A binder for this site on a Pseudomonas TolC family protein has to cover a long, mostly helical surface whose chemistry changes along the way. Leucines, isoleucines and aromatic rings offer nonpolar packing, while nearby glutamates, glutamines and arginines need either water or a polar partner. Every structure and outcome here is a computed view of the interface, and none comes from a laboratory measurement.

Target sequence: MRRCRMRMGTAAAEAALASYEQEGLLPLEESANAFSDYGKRQERLVSLVRQSEASRAAAQQAAIRYREGTTDFLVLLDAEREQLSAEDAQAQAEVELYRGIVAIYRSLGGGWQPSA

The starting design, a 73-residue minibinder that meets the target with two helices, is: MSKEKKKRRRRLVRIVEITNDAIHEIVDRYIRFLEEERKKGGGKYDKRYKKRIKFLKQILKEQKKYVESIKKL

This is the structural model for those sequences.
């Protein structure tokens, strides 16, 4: 607890109350940044889901071509490696989205203890 | 669309909905906190509280629109 807590005369009491209210209102800039970052994480997740779907389709096509004898094993392996890489990036983006929620909570003061 | 692709699409929508619901809960509770603090101040800092609440409500509106656009993909 770093806020000033004092019992004072009328003018001092009003100054302490104003200070408390100002400390309870986090800087608008920090909150705006946290919400902006969260929006970017949402967009990144959607983009990586699309990328994972495209790489899965490419790996499926490579597997078909390999069975038909029109591509070699190394081409198939490379397509499968790309798919795994894209899926890993998607999983990481999912974690970062949840972390963005925590960042928003912290930017709003974190300790105001909402009722249920 | 294959069965597996539909399953992965539903998972994405669920993640976005769950996280958006969490954001709405956090922000709604914070707005209620701000309204309580404004009442305690007897109107002394009404402009600051109203500006903050307006900002938060706009963010929730924009997040709702974004989530609906993702559901249509």
């Amino acid at each position: 607890m770093r806020r000033c807590r004092m019992r004072m005369g009328t003018a001092a009491a009003e100054a302490a109350l104003a200070s408390y209210e100002q400390e309870g209102l986090l800087p608008l800039e920090e909150s705006a940044n946290a919400f902006s970052d969260y929006g970017k994480r949402q967009e990144r997740l959607v983009s990586l889901v699309r990328q994972s779907e495209a790489s899965r389709a490419a790996a499926q096509q490579a597997a078909i071509r390999y069975r038909e004898g029109t591509t070699d094993f190394l081409v198939l392996l490379d397509a499968e490696r790309e798919q795994l890489s894209a899926e890993d990036a998607q999983a990481q983006a999912e974690v970062e989205l949840y972390r963005g929620i925590v960042a928003i909570y912290r930017s709003l003061g974190g300790g105001w203890q909402p009722s249920a | 669309m294959s069965k597996e692709k539909k399953k992965r699409r539903r998972r994405l929508v669920r993640i976005v909905e769950i996280t958006n619901d969490a954001i709405h809960e956090i922000v709604d509770r914070y707005i209620r906190f701000l309204e309580e603090e404004r009442k305690k101040g007897g109107g002394k800092y009404d402009k600051r509280y109203k500006k903050r609440i307006k900002f938060l409500k706009q963010i929730l509106k924009e997040q709702k629109k974004y989530v609906e656009s993702i559901k249509k993909l």

Each variant edits the incumbent, the best binder so far, and its edits carry forward only if it takes the incumbent's place.

The first variant combines R11A and F33Y. Binder R11 forms a salt bridge with target E94, and binder F33 rests against target W112. The pair is predicted to be severely damaging, and no reliable binding geometry emerges. Losing the charge pair or adding a hydroxyl to the ring could each be responsible.

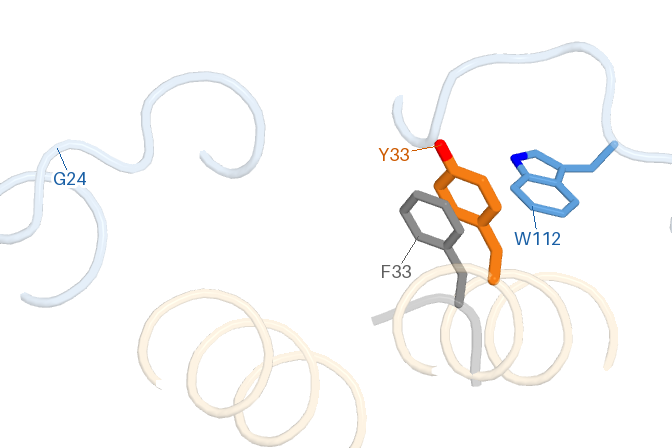
F33Y beside target G24 and W112, with the old side chain in gray, the new one in orange and target residues in blue. Dashes in these pictures mark polar contacts in a single prediction; some don't hold up in repeat predictions, and the text doesn't count them.

F55I changes a ring on binder helix 2 that lies across target L28, A32 and F35. This edit is predicted to be damaging, leaving the binder's placement uncertain. Isoleucine is still hydrophobic, but probably cannot cover the patch as a flat ring does.

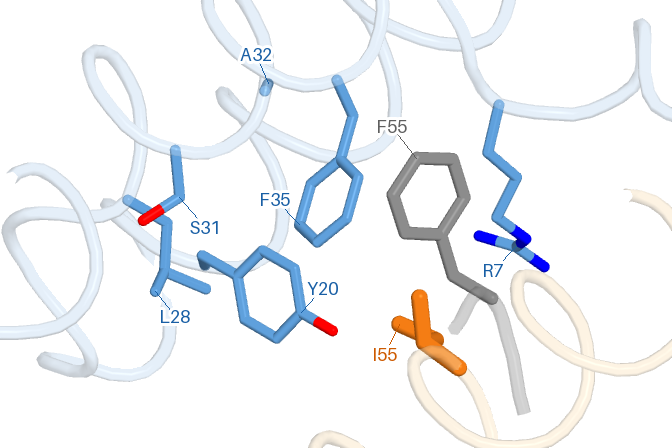
F55I with target L28, S31, A32 and F35.

R11Y, on its own, replaces the helix 1 arginine that pairs with target E94. The change is predicted to be severely damaging, with no dependable pose. Since neither tyrosine nor alanine supplies a positive charge, the missing salt bridge plausibly explains both results at this position.

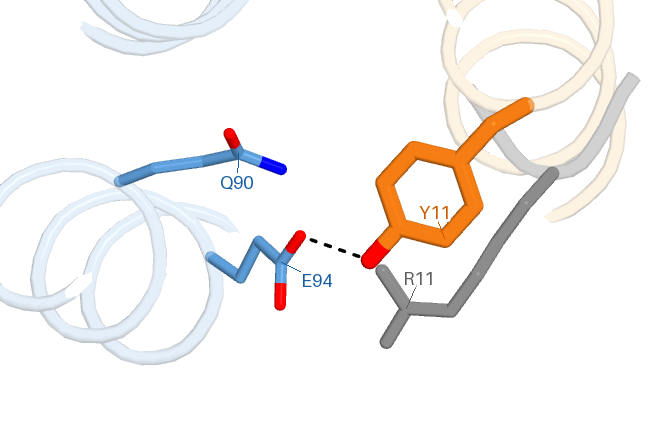
R11Y near target Q90 and E94.

I15K and Q63S come together. Binder I15 leans on target E94, while binder Q63 touches target Y38 and hydrogen-bonds to target Q42. The variant is predicted to be highly damaging, and its contacts cannot be read reliably. Lysine may disrupt packing despite the nearby acid, or serine may be too short for the hydrogen bond.

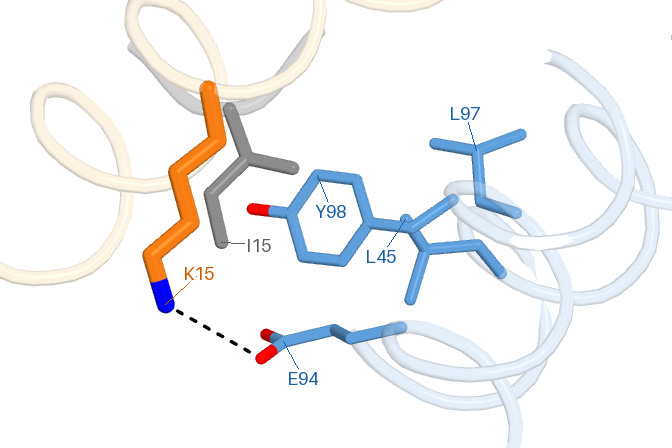
I15K among target L45, E94, L97 and Y98.

E37V alters a helix 1 glutamate with no persistent target contact. It is predicted to be damaging, and the complex becomes poorly defined. The contacts do not explain this, although valine's low helix propensity might unsettle the binder itself.

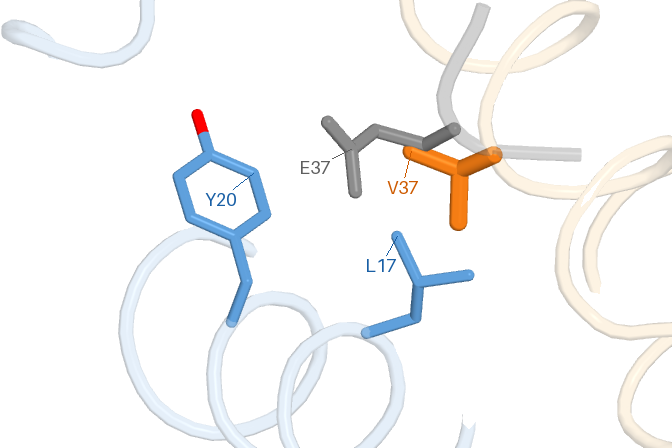
E37V with target L17 and Y20.

Y49G removes a helix 2 side chain that only grazes target E21. The removal is predicted to be severely damaging, with no settled placement on the target. So faint a contact is an unlikely explanation; glycine may instead loosen the helix or leave a gap in the binder's own packing.

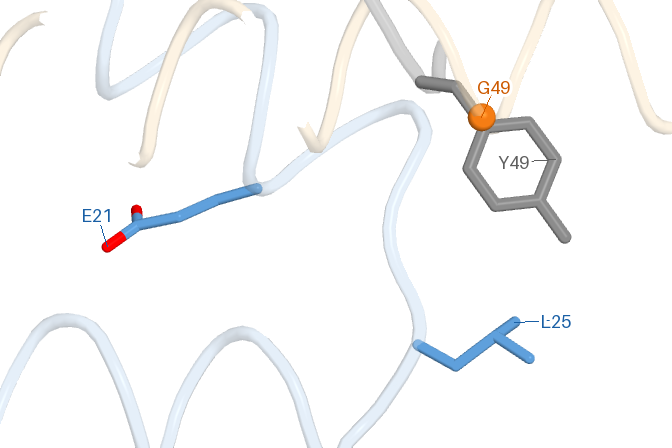
Y49G near target E21 and L25.

K5E reverses a charge early in helix 1, where the lysine brushes target E53. The reversal is predicted to be damaging. The new glutamate makes no lasting target contact, perhaps because the two acids repel.

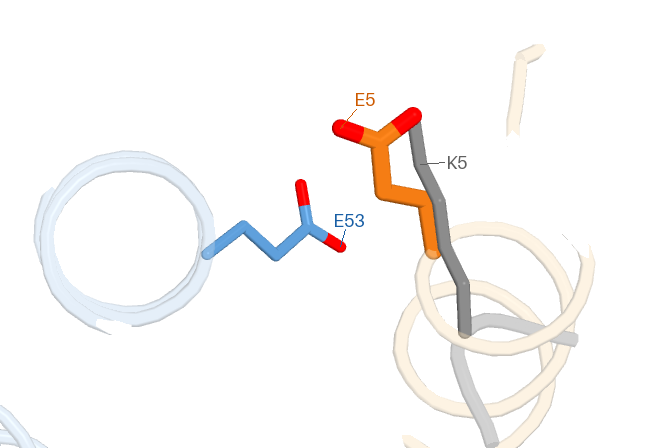
K5E and target E53, with the old binder laid onto the new pose.

T19N edits a helix 1 threonine that hydrogen-bonds to target Y38 and nestles against target L97, Y98 and I101. Asparagine here is predicted to be damaging and yields no trustworthy pose. Threonine offers both a hydroxyl and a methyl group, a combination that likely suits this partly nonpolar spot better than an amide.

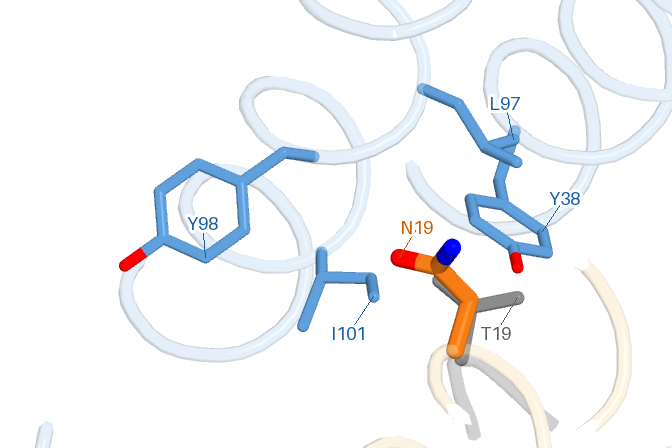
T19N among target Y38, L97, Y98 and I101.

Y45F and I70L affect a binder loop tyrosine lying against target E21 and a helix 2 isoleucine touching target V46. Together they are predicted to be highly damaging, and the binding geometry is unresolved. This variant cannot separate the lost hydroxyl from the altered branching.

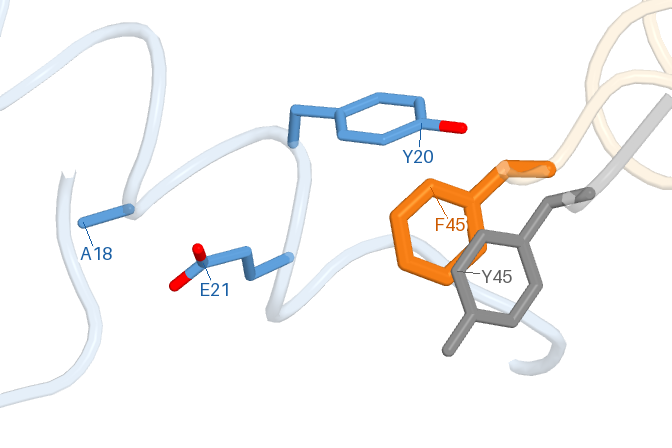
Y45F beside target A18, Y20 and E21.

I26V shortens a binder side chain that meets target Y105, and the accompanying R48Q neutralizes one that skims target Q22 and L25. The combination is predicted to be damaging, with no clear pose. Valine may fall short of the tyrosine, though the arginine's loss could also contribute.

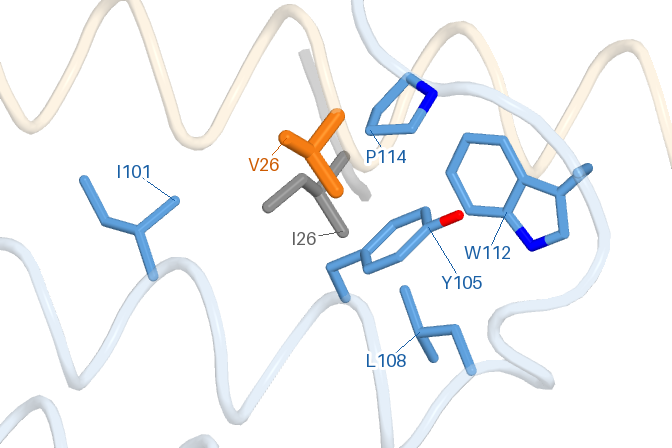
I26V with target I101, Y105 and L108.

R8K changes a helix 1 arginine that forms a salt bridge with target E53 while pressing against the like-charged target R56. The swap is predicted to be severely damaging, and the binder has no assured position. Positive charge alone seems insufficient. Lysine may keep the repulsion while losing the arginine's hydrogen-bonding geometry.

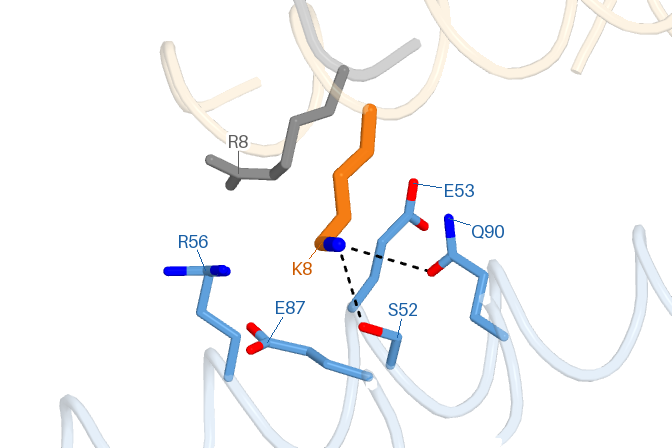
R8K near target E53 and R56.

F55L returns to the binder ring that covers target L28, A32 and F35. Leucine is predicted to be damaging too, again without a reliable complex. With both aliphatic replacements faring worse, the patch appears to prefer a broad aromatic face.

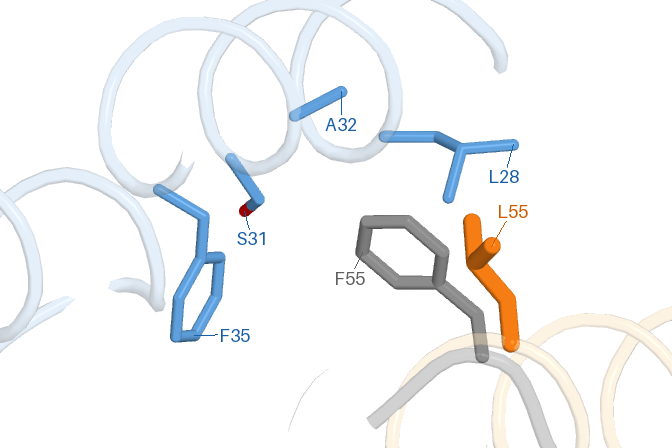
F55L against target L28, S31, A32 and F35.

I26Q is paired with L73I. Binder I26 sits against target Y105, and the binder's terminal L73 lightly contacts target V46 and R50. These edits are predicted to be severely damaging, leaving the interface uncertain. A polar amide may suit the tyrosine's nonpolar surroundings poorly, but neither edit is tested alone.

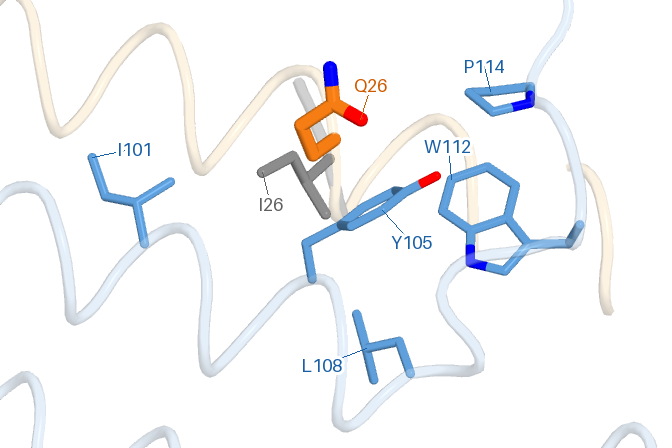
I26Q near target I101, Y105 and L108, with the variant laid onto the earlier design's pose.

I70L now appears by itself, at the binder's contact with target V46. It is predicted to be highly damaging, with no convincing pose. This edit could therefore account for the earlier result with Y45F, whose own effect remains unknown. Side-chain shape may matter, but that small contact hardly explains so large a change.

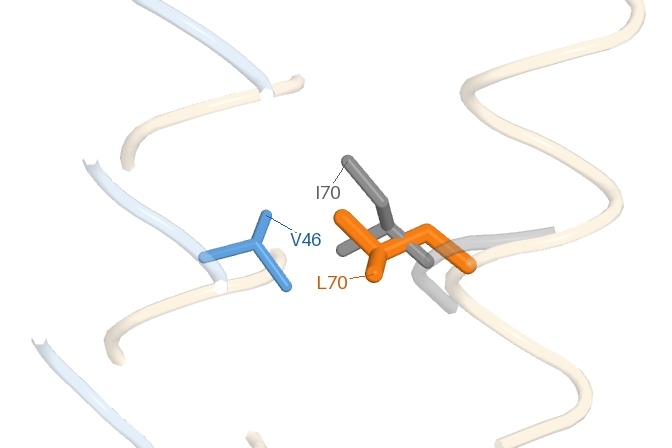
I70L beside target V46.

Y30L and Y66A replace two binder tyrosines, the first touching target L108 and W112, the second target Q42 and E43. The pair is predicted to be tolerated, about level with the incumbent, and is not carried forward. Binder L30 keeps target L108, binder A66 keeps target Q42, and the pose shifts. Binder I15 and L73 gain packing with target Y98 and V49 respectively, and binder N20 takes over from Q63 in hydrogen-bonding to target Q42. Meanwhile, binder A22 leaves target I101 and binder F33 leaves target W112. The gains and losses may roughly cancel.

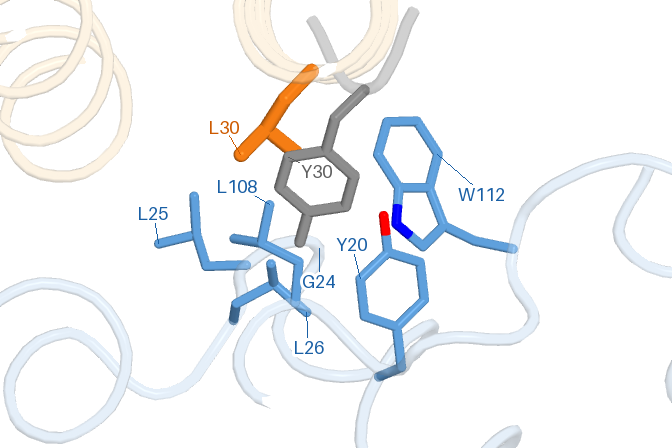
Y30L with target Y20, L108 and W112.

L12K arrives with L73I. Binder L12, on helix 1, rests on target L45 and V49, while binder L73 just reaches target V46 and R50. The variant is predicted to be severely damaging, and no pose can be trusted. Placing a charge against two nonpolar side chains is a plausible cost, although L73I may share the responsibility.

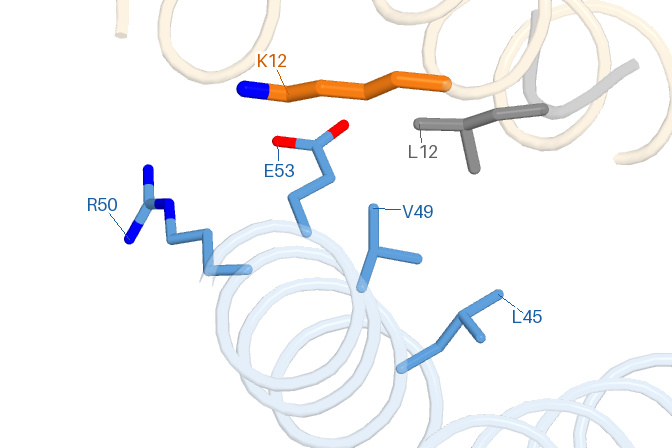
L12K with target L45, V49, R50 and E53.

V16I enlarges a helix 1 valine that has no consistent contact with the target. The edit is predicted to be advantageous, and this variant becomes the incumbent. Binder I16 just reaches target L45 and L97, while binder I70 loses its contact with target V46. The extra carbon may fill space at the edge of the hydrophobic interface or favor the helix, though such light contact leaves the cause uncertain.

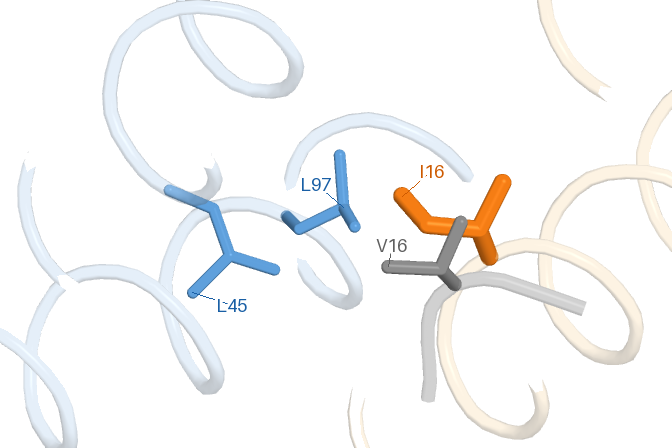
V16I near target L45 and L97.

Y30F and I59Q are made on top of V16I. Binder Y30 lies against target L108 and W112, and binder I59 against target F35. This combination is predicted to be advantageous, so both edits join the incumbent. Each new residue keeps its predecessor's partners. Binder F55 adds target S31, and contacts seen at the start reappear, binder Y45 with target E21 and binder Q63 with target Y38. Dropping the hydroxyl may suit a nonpolar neighborhood, and glutamine may pack through its methylenes while keeping its amide in water. Neither edit can be credited separately.

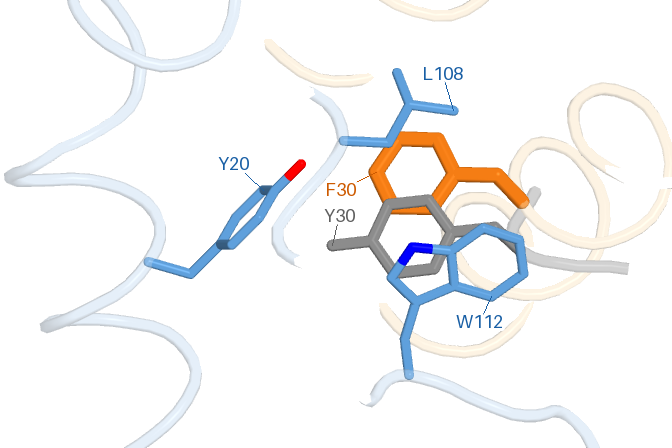
Y30F beside target Y20, L108 and W112.

R8S and A22I both lie on helix 1. In the incumbent, binder R8 contacts target E53 and the like-charged target R56, while binder A22 touches target I101. The pair is predicted to be advantageous and is kept. Binder S8 hydrogen-bonds to target E53, and binder I22 stays against target I101. Binder E4 now meets target R56, and binder R9 meets target E53, although it also approaches the positive target R50. Binder Y45 loses target E21. Unlike lysine, serine may relieve repulsion while preserving a polar link, and isoleucine may bury more surface than alanine, but their shares are unresolved.

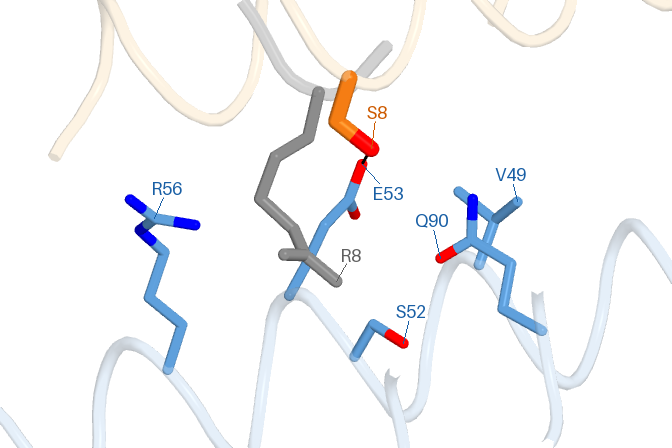
R8S near target S52, E53 and R56.

This last incumbent is the best design overall, carrying R8S, V16I, A22I, Y30F and I59Q. Together these edits are predicted to be highly advantageous relative to the start, and the interface is modelled with confidence.

Final sequence: MSKEKKKSRRRLVRIIEITNDIIHEIVDRFIRFLEEERKKGGGKYDKRYKKRIKFLKQQLKEQKKYVESIKKL

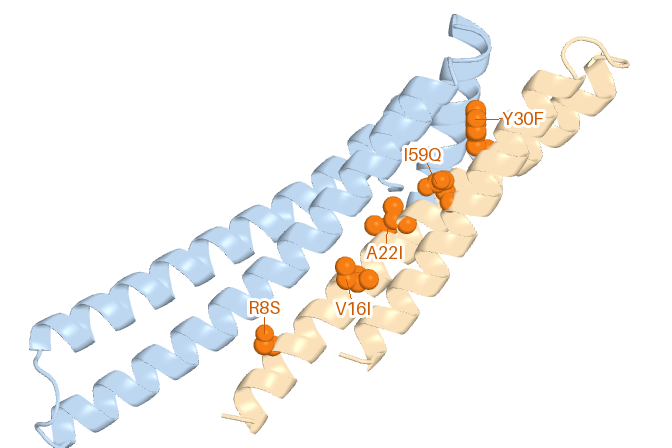
The whole final complex, with the target in pale blue, the binder in pale orange and the side chains that differ from the start as orange spheres.

For this target, the predictions favor a nonpolar stripe along binder helix 1. In the final model, binder L12 covers target L45, V46 and V49, binder I22 and I23 meet target I101, binder I26 meets target Y105, and binder F30 lies against target Y20 and L108. Isoleucine is preferred to valine at binder position 16, and binder T19 combines packing with a hydrogen bond to target Y38. On helix 2, the predictions favor an aromatic ring at position 55 over target L28, A32 and F35, accompanied by glutamines at 59 and 63, the latter hydrogen-bonding to target Q42.

At the polar end, they favor binder R11 paired with target E94 and, at least alongside A22I, a small hydrogen-bonding side chain at position 8 facing target E53. They disfavor an acid at binder position 5, lysine at 8, asparagine at 19, isoleucine or leucine at 55 and, on the evidence of paired edits only, lysine at 12 or 15 and valine or glutamine at 26. Positions with little or no target contact also call for care, since E37V, Y49G and I70L are each predicted to be damaging, the last two severely.